# Side-chain changes in an antibody Fv against a Corallincola Hpt domain-containing protein

The target is an Hpt domain-containing protein from Corallincola.

Target sequence: MNTSCLSEETLEKLLADTGIALWPQLRTCFIDEAQSRVEALSNCSNDRQLLLRESHTLCTSGATFGAIVLSECAGRIEGLALAGSPEEINELIAQLERLWQQTQSELLAYQPKEP

Starting Fv, with heavy (H:) and light (L:) chains each numbered sequentially: VH: EVKLEESGGGLVQPGGSMKLSCAASGFPFGLFPMDWVRQSPEKGLEWVAEIRSKADNYAIHYAESVKGRFTVSRDDSKSSVYLQMNSLRAEDTGIYYCSGIQYFYWGQGTLVTVSA VL: QVVLTQSPGIMSASPGEKVTITCSASSSVSSIYWFQQKPGTSPKLWIYSTSNLNSGVPARFRGSGSGTSYSLTISRMEAEDAATYYCQQHSSYPITFGGGTKLEIK

Predicted complex (target, then binder):
Amino acid sequence: MNTSCLSEETLEKLLADTGIALWPQLRTCFIDEAQSRVEALSNCSNDRQLLLRESHTLCTSGATFGAIVLSECAGRIEGLALAGSPEEINELIAQLERLWQQTQSELLAYQPKEP
Amino acid sequence: EVKLEESGGGLVQPGGSMKLSCAASGFPFGLFPMDWVRQSPEKGLEWVAEIRSKADNYAIHYAESVKGRFTVSRDDSKSSVYLQMNSLRAEDTGIYYCSGIQYFYWGQGTLVTVSA
Amino acid sequence: QVVLTQSPGIMSASPGEKVTITCSASSSVSSIYWFQQKPGTSPKLWIYSTSNLNSGVPARFRGSGSGTSYSLTISRMEAEDAATYYCQQHSSYPITFGGGTKLEIK
Repeated sequence: MNTSCLSEETLEKLLADTGIALWPQLRTCFIDEAQSRVEALSNCSNDRQLLLRESHTLCTSGATFGAIVLSECAGRIEGLALAGSPEEINELIAQLERLWQQTQSELLAYQPKEP
Repeated sequence: EVKLEESGGGLVQPGGSMKLSCAASGFPFGLFPMDWVRQSPEKGLEWVAEIRSKADNYAIHYAESVKGRFTVSRDDSKSSVYLQMNSLRAEDTGIYYCSGIQYFYWGQGTLVTVSA
Repeated sequence: QVVLTQSPGIMSASPGEKVTITCSASSSVSSIYWFQQKPGTSPKLWIYSTSNLNSGVPARFRGSGSGTSYSLTISRMEAEDAATYYCQQHSSYPITFGGGTKLEIK
């Protein structure tokens, strides 16, 4: 992939107060919750309230953990959740799944710099 | 370092009320759900309540055994989570822990004894 | 609610013995956490997401399983491993723990 899914600036800010030693725990928490939300979105694309709730939370948590590309895609799903076409929503969910796999790989590979 | 400290336990009569506090430090508290888990010799570890982060609109979940009697809350500006316990029963006796960062960290616990 | 049943409830092992503790779920879960607890202390996360050892956990520990059947294995028992072990699921609410397995050293 030619473009990173992560914001290093955001990750550095997240780790500034805790030090880099917490990264494995923080990464585990985010990955487990994001995986659950991506699965929910993938398995119930016809439930508009679920689409709204899960995409909103993924958008917000992704932005916080530096997963900015994933966050943007989730925000587009959120914007369509209540009234968007099912075809358009399904295309975005397929994109979200691909971006999630790449994001997860990048999070697992990310090595915070030591001070 | 991550630190969780519970406080507020003690002796209370059945039907009474008590509020527990958990003070957190060493991590970005507002980003994580926080849980209360209790322990007794008879039942072992029992999840009590969880309050989600702001990203999840502070959604709250309770164990059925405490629903309607206990209220969990948090104050992100103070990095604290609370458990208000009302209509206490003998079976609520136990050590109450707060836990965070998906159970990677636990406090030392505070003892609640409900006895006449 | 997902009920987690641990087996055995209590067991003893001599130093060097292989130990296996099981956790059976009443319906499928995505993963299991394992906690170690010694008297007078808080539970400590020992194994997360079924098979990952937490920081500081000796390599003789192993977690495995899927679906409804999970286990914690100690390849060679040591005296410091004597403790109570709890499994936990948080795939669905309510979050539930197993009843615990008390592991004693002979």

All structures and outcomes below are computed from models of the binding interface, not measured.

## 1. H:Y105K

The change H:Y105K, in CDR-H3, is expected to reduce affinity relative to the starting design. H:Tyr105 rests against target Leu22 and hydrogen-bonds to target Gln25, whereas the lysine variant cannot be placed reliably. A flexible, charged chain is probably a poor substitute for a ring that offers both packing and a polar tip. Tyrosine stays.

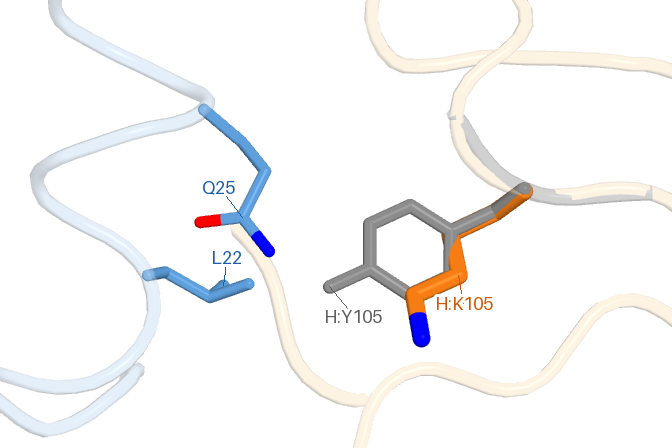
H:Y105K overlaid on the earlier pose near target Leu22 and Gln25, with the old side chain gray, the new one orange and target residues blue. Each close-up shows one of several predicted models, with close polar atoms joined by dashes; some don't hold up in repeat predictions, and the text doesn't count them.

## 2. H:R52F

In CDR-H2, H:R52F is predicted to destabilize the complex. H:Arg52 forms a salt bridge with target Glu33, despite lying near the like charge of target Arg37. With phenylalanine, the binding geometry is uncertain. Losing the pairing between guanidinium and carboxylate plausibly costs more than any relief from repulsion, and the change is dropped.

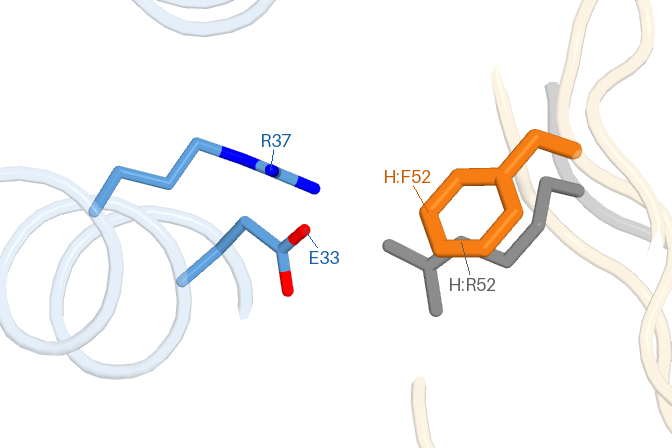
H:R52F beside target Glu33 and Arg37.

## 3. H:D56E and H:I101Y

Together, H:D56E and H:I101Y are expected to reduce affinity sharply. H:Asp56, although close to target Glu33, makes a salt bridge to target Arg37 and a hydrogen bond to target Thr57. H:Ile101 lies against target Gln25. The variant has no dependable binding mode. Both replacements are larger and may crowd the interface, but their effects cannot be separated. Neither is kept.

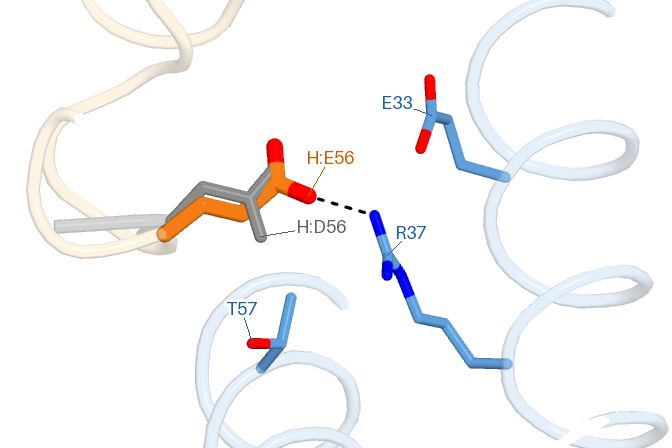
H:D56E with target Glu33, Arg37 and Thr57.

## 4. H:F32D and H:F104H

Combining H:F32D with H:F104H is predicted to destabilize the complex greatly. H:Phe32 in CDR-H1 covers target Leu26 and Cys29, while H:Phe104 in CDR-H3 meets target Gln25 and Thr28. No convincing arrangement emerges for the variant. Burying a carboxylate against nonpolar residues is a likely penalty, though the more polar histidine may contribute. Both changes are discarded.

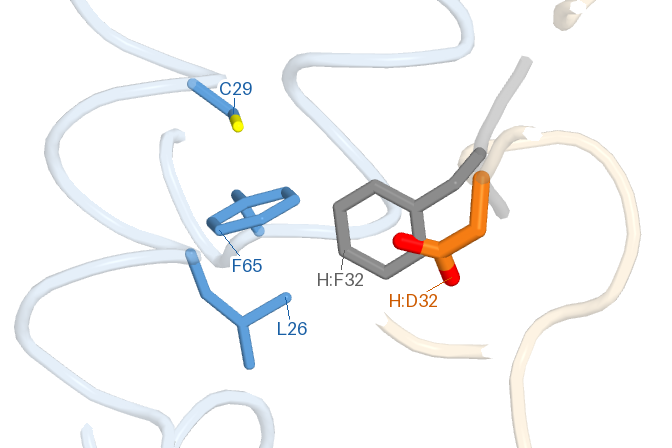
H:F32D with target Leu26, Cys29 and Phe65.

## 5. H:F32K and L:Y33V

The pair H:F32K and L:Y33V is expected to reduce affinity substantially. Lysine puts a charge where H:Phe32 meets target Leu26 and Cys29, and valine replaces a CDR-L1 tyrosine that only grazes target Thr28 and Asp32. The variant's placement is unresolved. Steps 4 and 5 suggest that this patch disfavors either charge, although neither isolates H:32. The working design is unchanged.

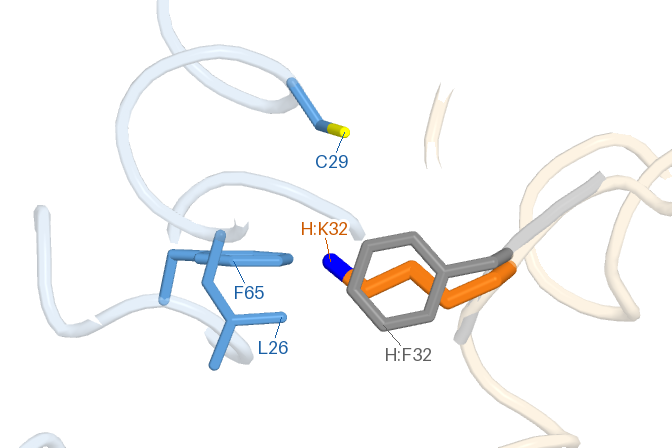
H:F32K superimposed on the earlier pose, with target Leu26, Cys29 and Phe65.

## 6. L:S49Y

On its own, L:S49Y in CDR-L2 is predicted to destabilize the complex severely. L:Ser49 hydrogen-bonds to target Asp32, and the tyrosine variant finds no well-defined position on the target. Tyrosine also has a hydroxyl, but carries it much farther out on a ring that may not fit here. Serine is retained.

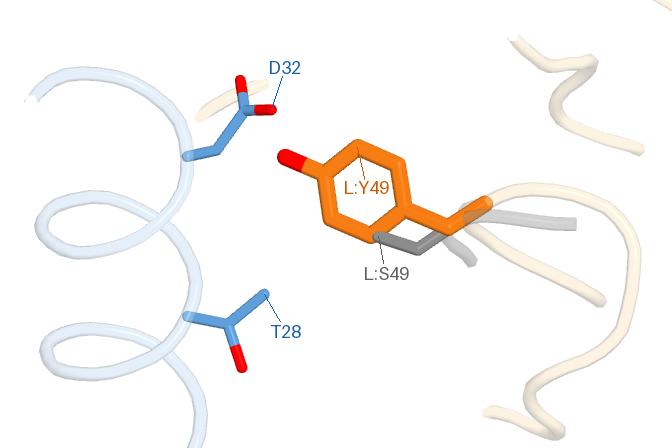
L:S49Y near target Thr28 and Asp32.

## 7. H:F104Y

Adding a hydroxyl through H:F104Y is expected to reduce affinity. H:Phe104 packs against target Gln25 and Thr28, but the variant model is too uncertain to assign new contacts. The extra oxygen may lack room or a hydrogen-bonding partner. The starting sequence remains the working design.

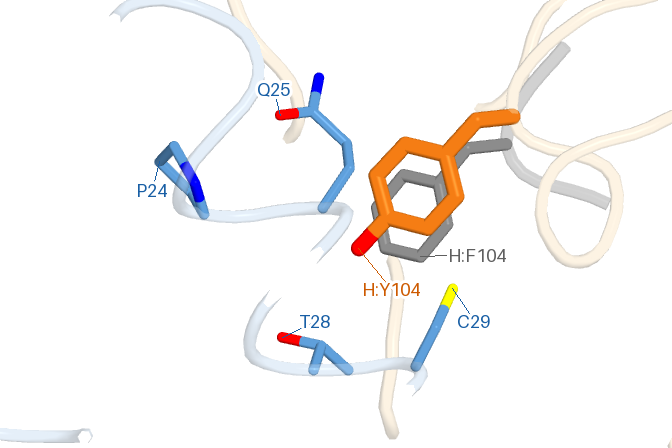
H:F104Y among target Pro24, Gln25, Thr28 and Cys29.

## 8. H:L31I and L:H90K

Made together, H:L31I and L:H90K are expected to enhance affinity. H:Leu31 contacts target Thr64, and isoleucine keeps that contact while also reaching target Phe65. Elsewhere, H:Gln102 exchanges its hydrogen bond to target Asp32 for bonds to target Glu33 and the backbone of target Cys29. L:90, in CDR-L3, has no consistent target contact as either histidine or lysine.

Isoleucine's branching may suit this surface better, but an indirect light-chain effect cannot be excluded. Both changes enter the working design.

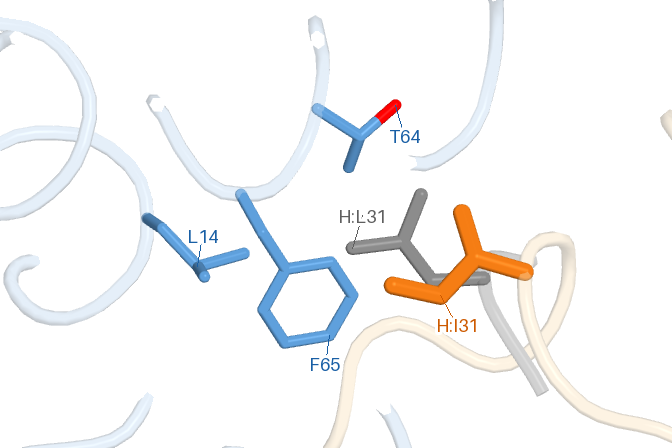
H:L31I with target Leu14, Thr64 and Phe65.

## 9. H:A55L

The CDR-H2 change H:A55L is predicted to stabilize the complex strongly. H:Ala55 touches target Thr60 and makes a backbone hydrogen bond to target Thr57. With leucine, that bond moves to target Thr60 and the side chain settles against target Ser61. The larger aliphatic group probably fills space left by alanine and reseats the loop along the target helix. The change is carried forward.

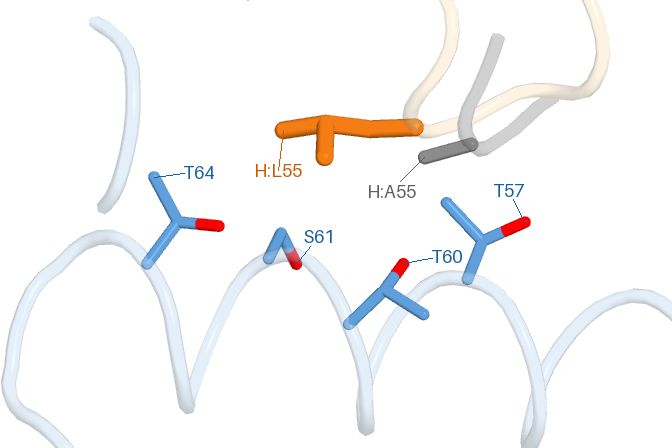
H:A55L alongside target Thr57, Thr60, Ser61 and Thr64.

## 10. L:I95V

Predicted affinity is essentially unchanged by L:I95V. Neither residue at this CDR-L3 position engages the target persistently, which may be why removing a methyl group matters little. H:Leu55 gains a contact with target Thr64, without evident benefit. The working design keeps isoleucine.

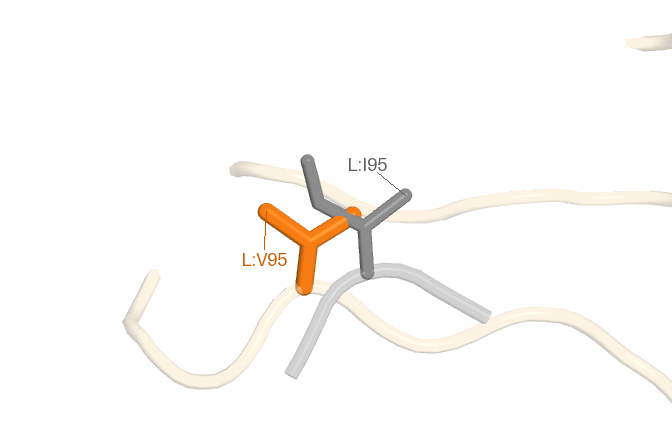
L:I95V, with no target residue near enough to be drawn.

## 11. H:R52K

H:R52K is expected to reduce affinity markedly. The positive charge that pairs H:Arg52 with target Glu33 is preserved, yet the variant yields no trustworthy pose. Taken with step 2, this suggests that the site depends on arginine's reach and planar hydrogen-bonding group, beyond charge alone. Arginine stays.

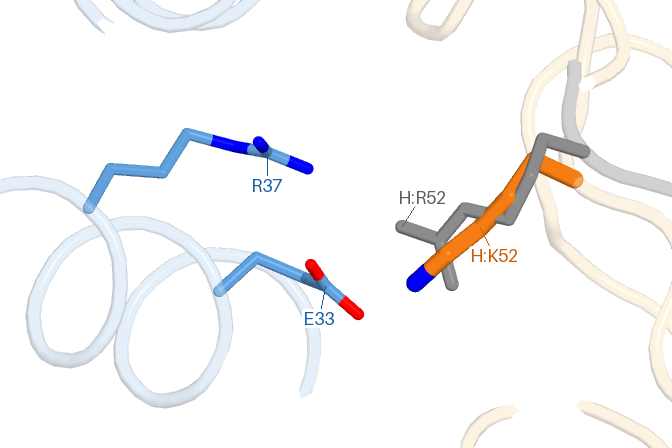
H:R52K beside target Glu33 and Arg37.

## 12. H:F27A

Truncation by H:F27A in CDR-H1 is predicted to destabilize the complex. H:Phe27 only brushes target Thr18 and Leu22, and alanine retains a marginal contact with the latter. H:Tyr105, however, loses its packing against target Leu22. The phenylalanine may therefore act as a support that positions neighboring residues, and it is retained.

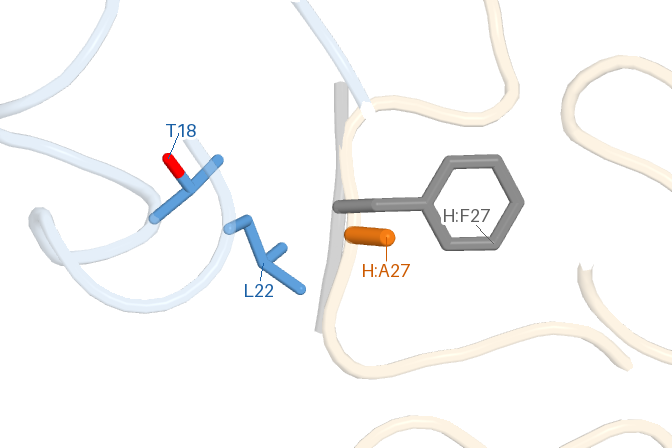
H:F27A near target Thr18 and Leu22.

## 13. H:F32L

The change H:F32L is expected to enhance affinity. In the working design, H:Phe32 contacts target Leu26, Cys29 and Phe65. Leucine gives up only the Phe65 contact, while H:Leu55 gains packing against target Thr64 and H:Asp56 against target Thr57. A smaller residue that remains nonpolar, unlike those in steps 4 and 5, may let CDR-H2 sit closer. Leucine joins the working design.

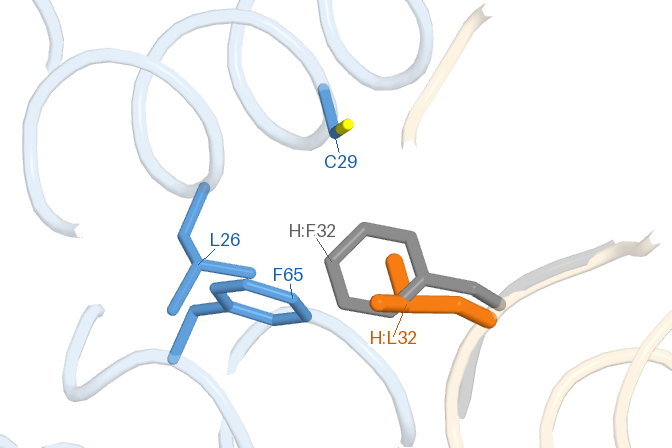
H:F32L with target Leu26, Cys29 and Phe65.

## 14. H:D56N

Replacing an acid with its amide, H:D56N is predicted to destabilize the complex greatly. Asparagine still touches target Thr57 and gains a hydrogen bond to target Glu33, but loses aspartate's salt bridge to target Arg37 and hydrogen bond to target Thr57. The backbone bond between H:Leu55 and target Thr60 also disappears.

H:Arg52 no longer lies near target Arg37, but this apparently does not compensate. Since size scarcely changes, the carboxylate itself seems to anchor the loop. Aspartate is kept.

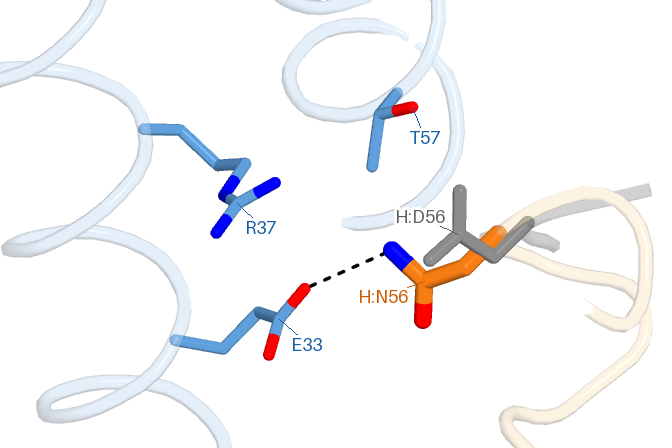
H:D56N with target Glu33, Arg37 and Thr57.

## 15. H:Q102H

In CDR-H3, H:Q102H is expected to leave affinity about the same. H:Gln102 lies against target Cys29 and hydrogen-bonds to its backbone. Histidine keeps the packing but trades that bond for packing and a hydrogen bond with target Glu33. The exchange appears roughly even, and glutamine remains.

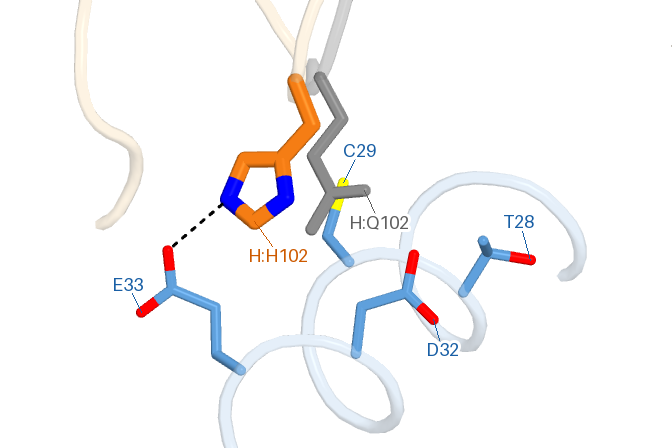
H:Q102H among target Thr28, Cys29, Asp32 and Glu33.

## Final design and target preferences

The best design overall carries H:L31I, H:F32L, H:A55L and L:H90K. Together these changes are expected to enhance affinity greatly over the start, and the interface is modelled with confidence.

Final sequence: VH: EVKLEESGGGLVQPGGSMKLSCAASGFPFGILPMDWVRQSPEKGLEWVAEIRSKLDNYAIHYAESVKGRFTVSRDDSKSSVYLQMNSLRAEDTGIYYCSGIQYFYWGQGTLVTVSA VL: QVVLTQSPGIMSASPGEKVTITCSASSSVSSIYWFQQKPGTSPKLWIYSTSNLNSGVPARFRGSGSGTSYSLTISRMEAEDAATYYCQQKSSYPITFGGGTKLEIK

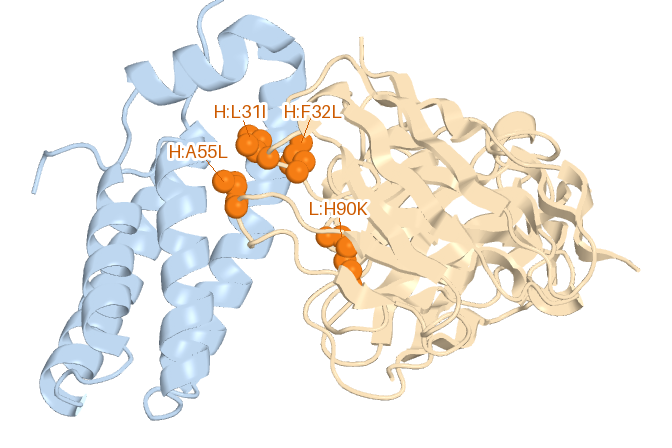
The final complex, with the target pale blue, the binder pale orange and side chains that differ from the start as orange spheres.

On this helical surface, the predictions favor branched aliphatic side chains in CDR-H1 and CDR-H2. Leucine at H:55, against target Ser61 and Thr64, gives the largest predicted gain, and leucine at H:32 suits target Leu26 and Cys29. Isoleucine at H:31 meets target Thr64 and Phe65, though its contribution is not separated from that of L:H90K.

The favored polar contacts are specific: H:Arg52 with target Glu33, H:Asp56 with target Arg37 and Thr57, and the small L:Ser49 with target Asp32, which L:Tyr33 also hydrogen-bonds in the final model. Aromatic rings are preferred at H:Phe104 and H:Tyr105, over target Leu22, Gln25 and Thr28, and at the apparently supporting H:Phe27. H:102 accepts glutamine or histidine.

The predictions disfavor extra bulk at L:49, a hydroxyl on the H:104 ring, lysine at H:105 and, less certainly, charge at H:32. They also argue against replacing either salt-bridging residue, even with a close relative such as lysine for H:Arg52 or asparagine for H:Asp56.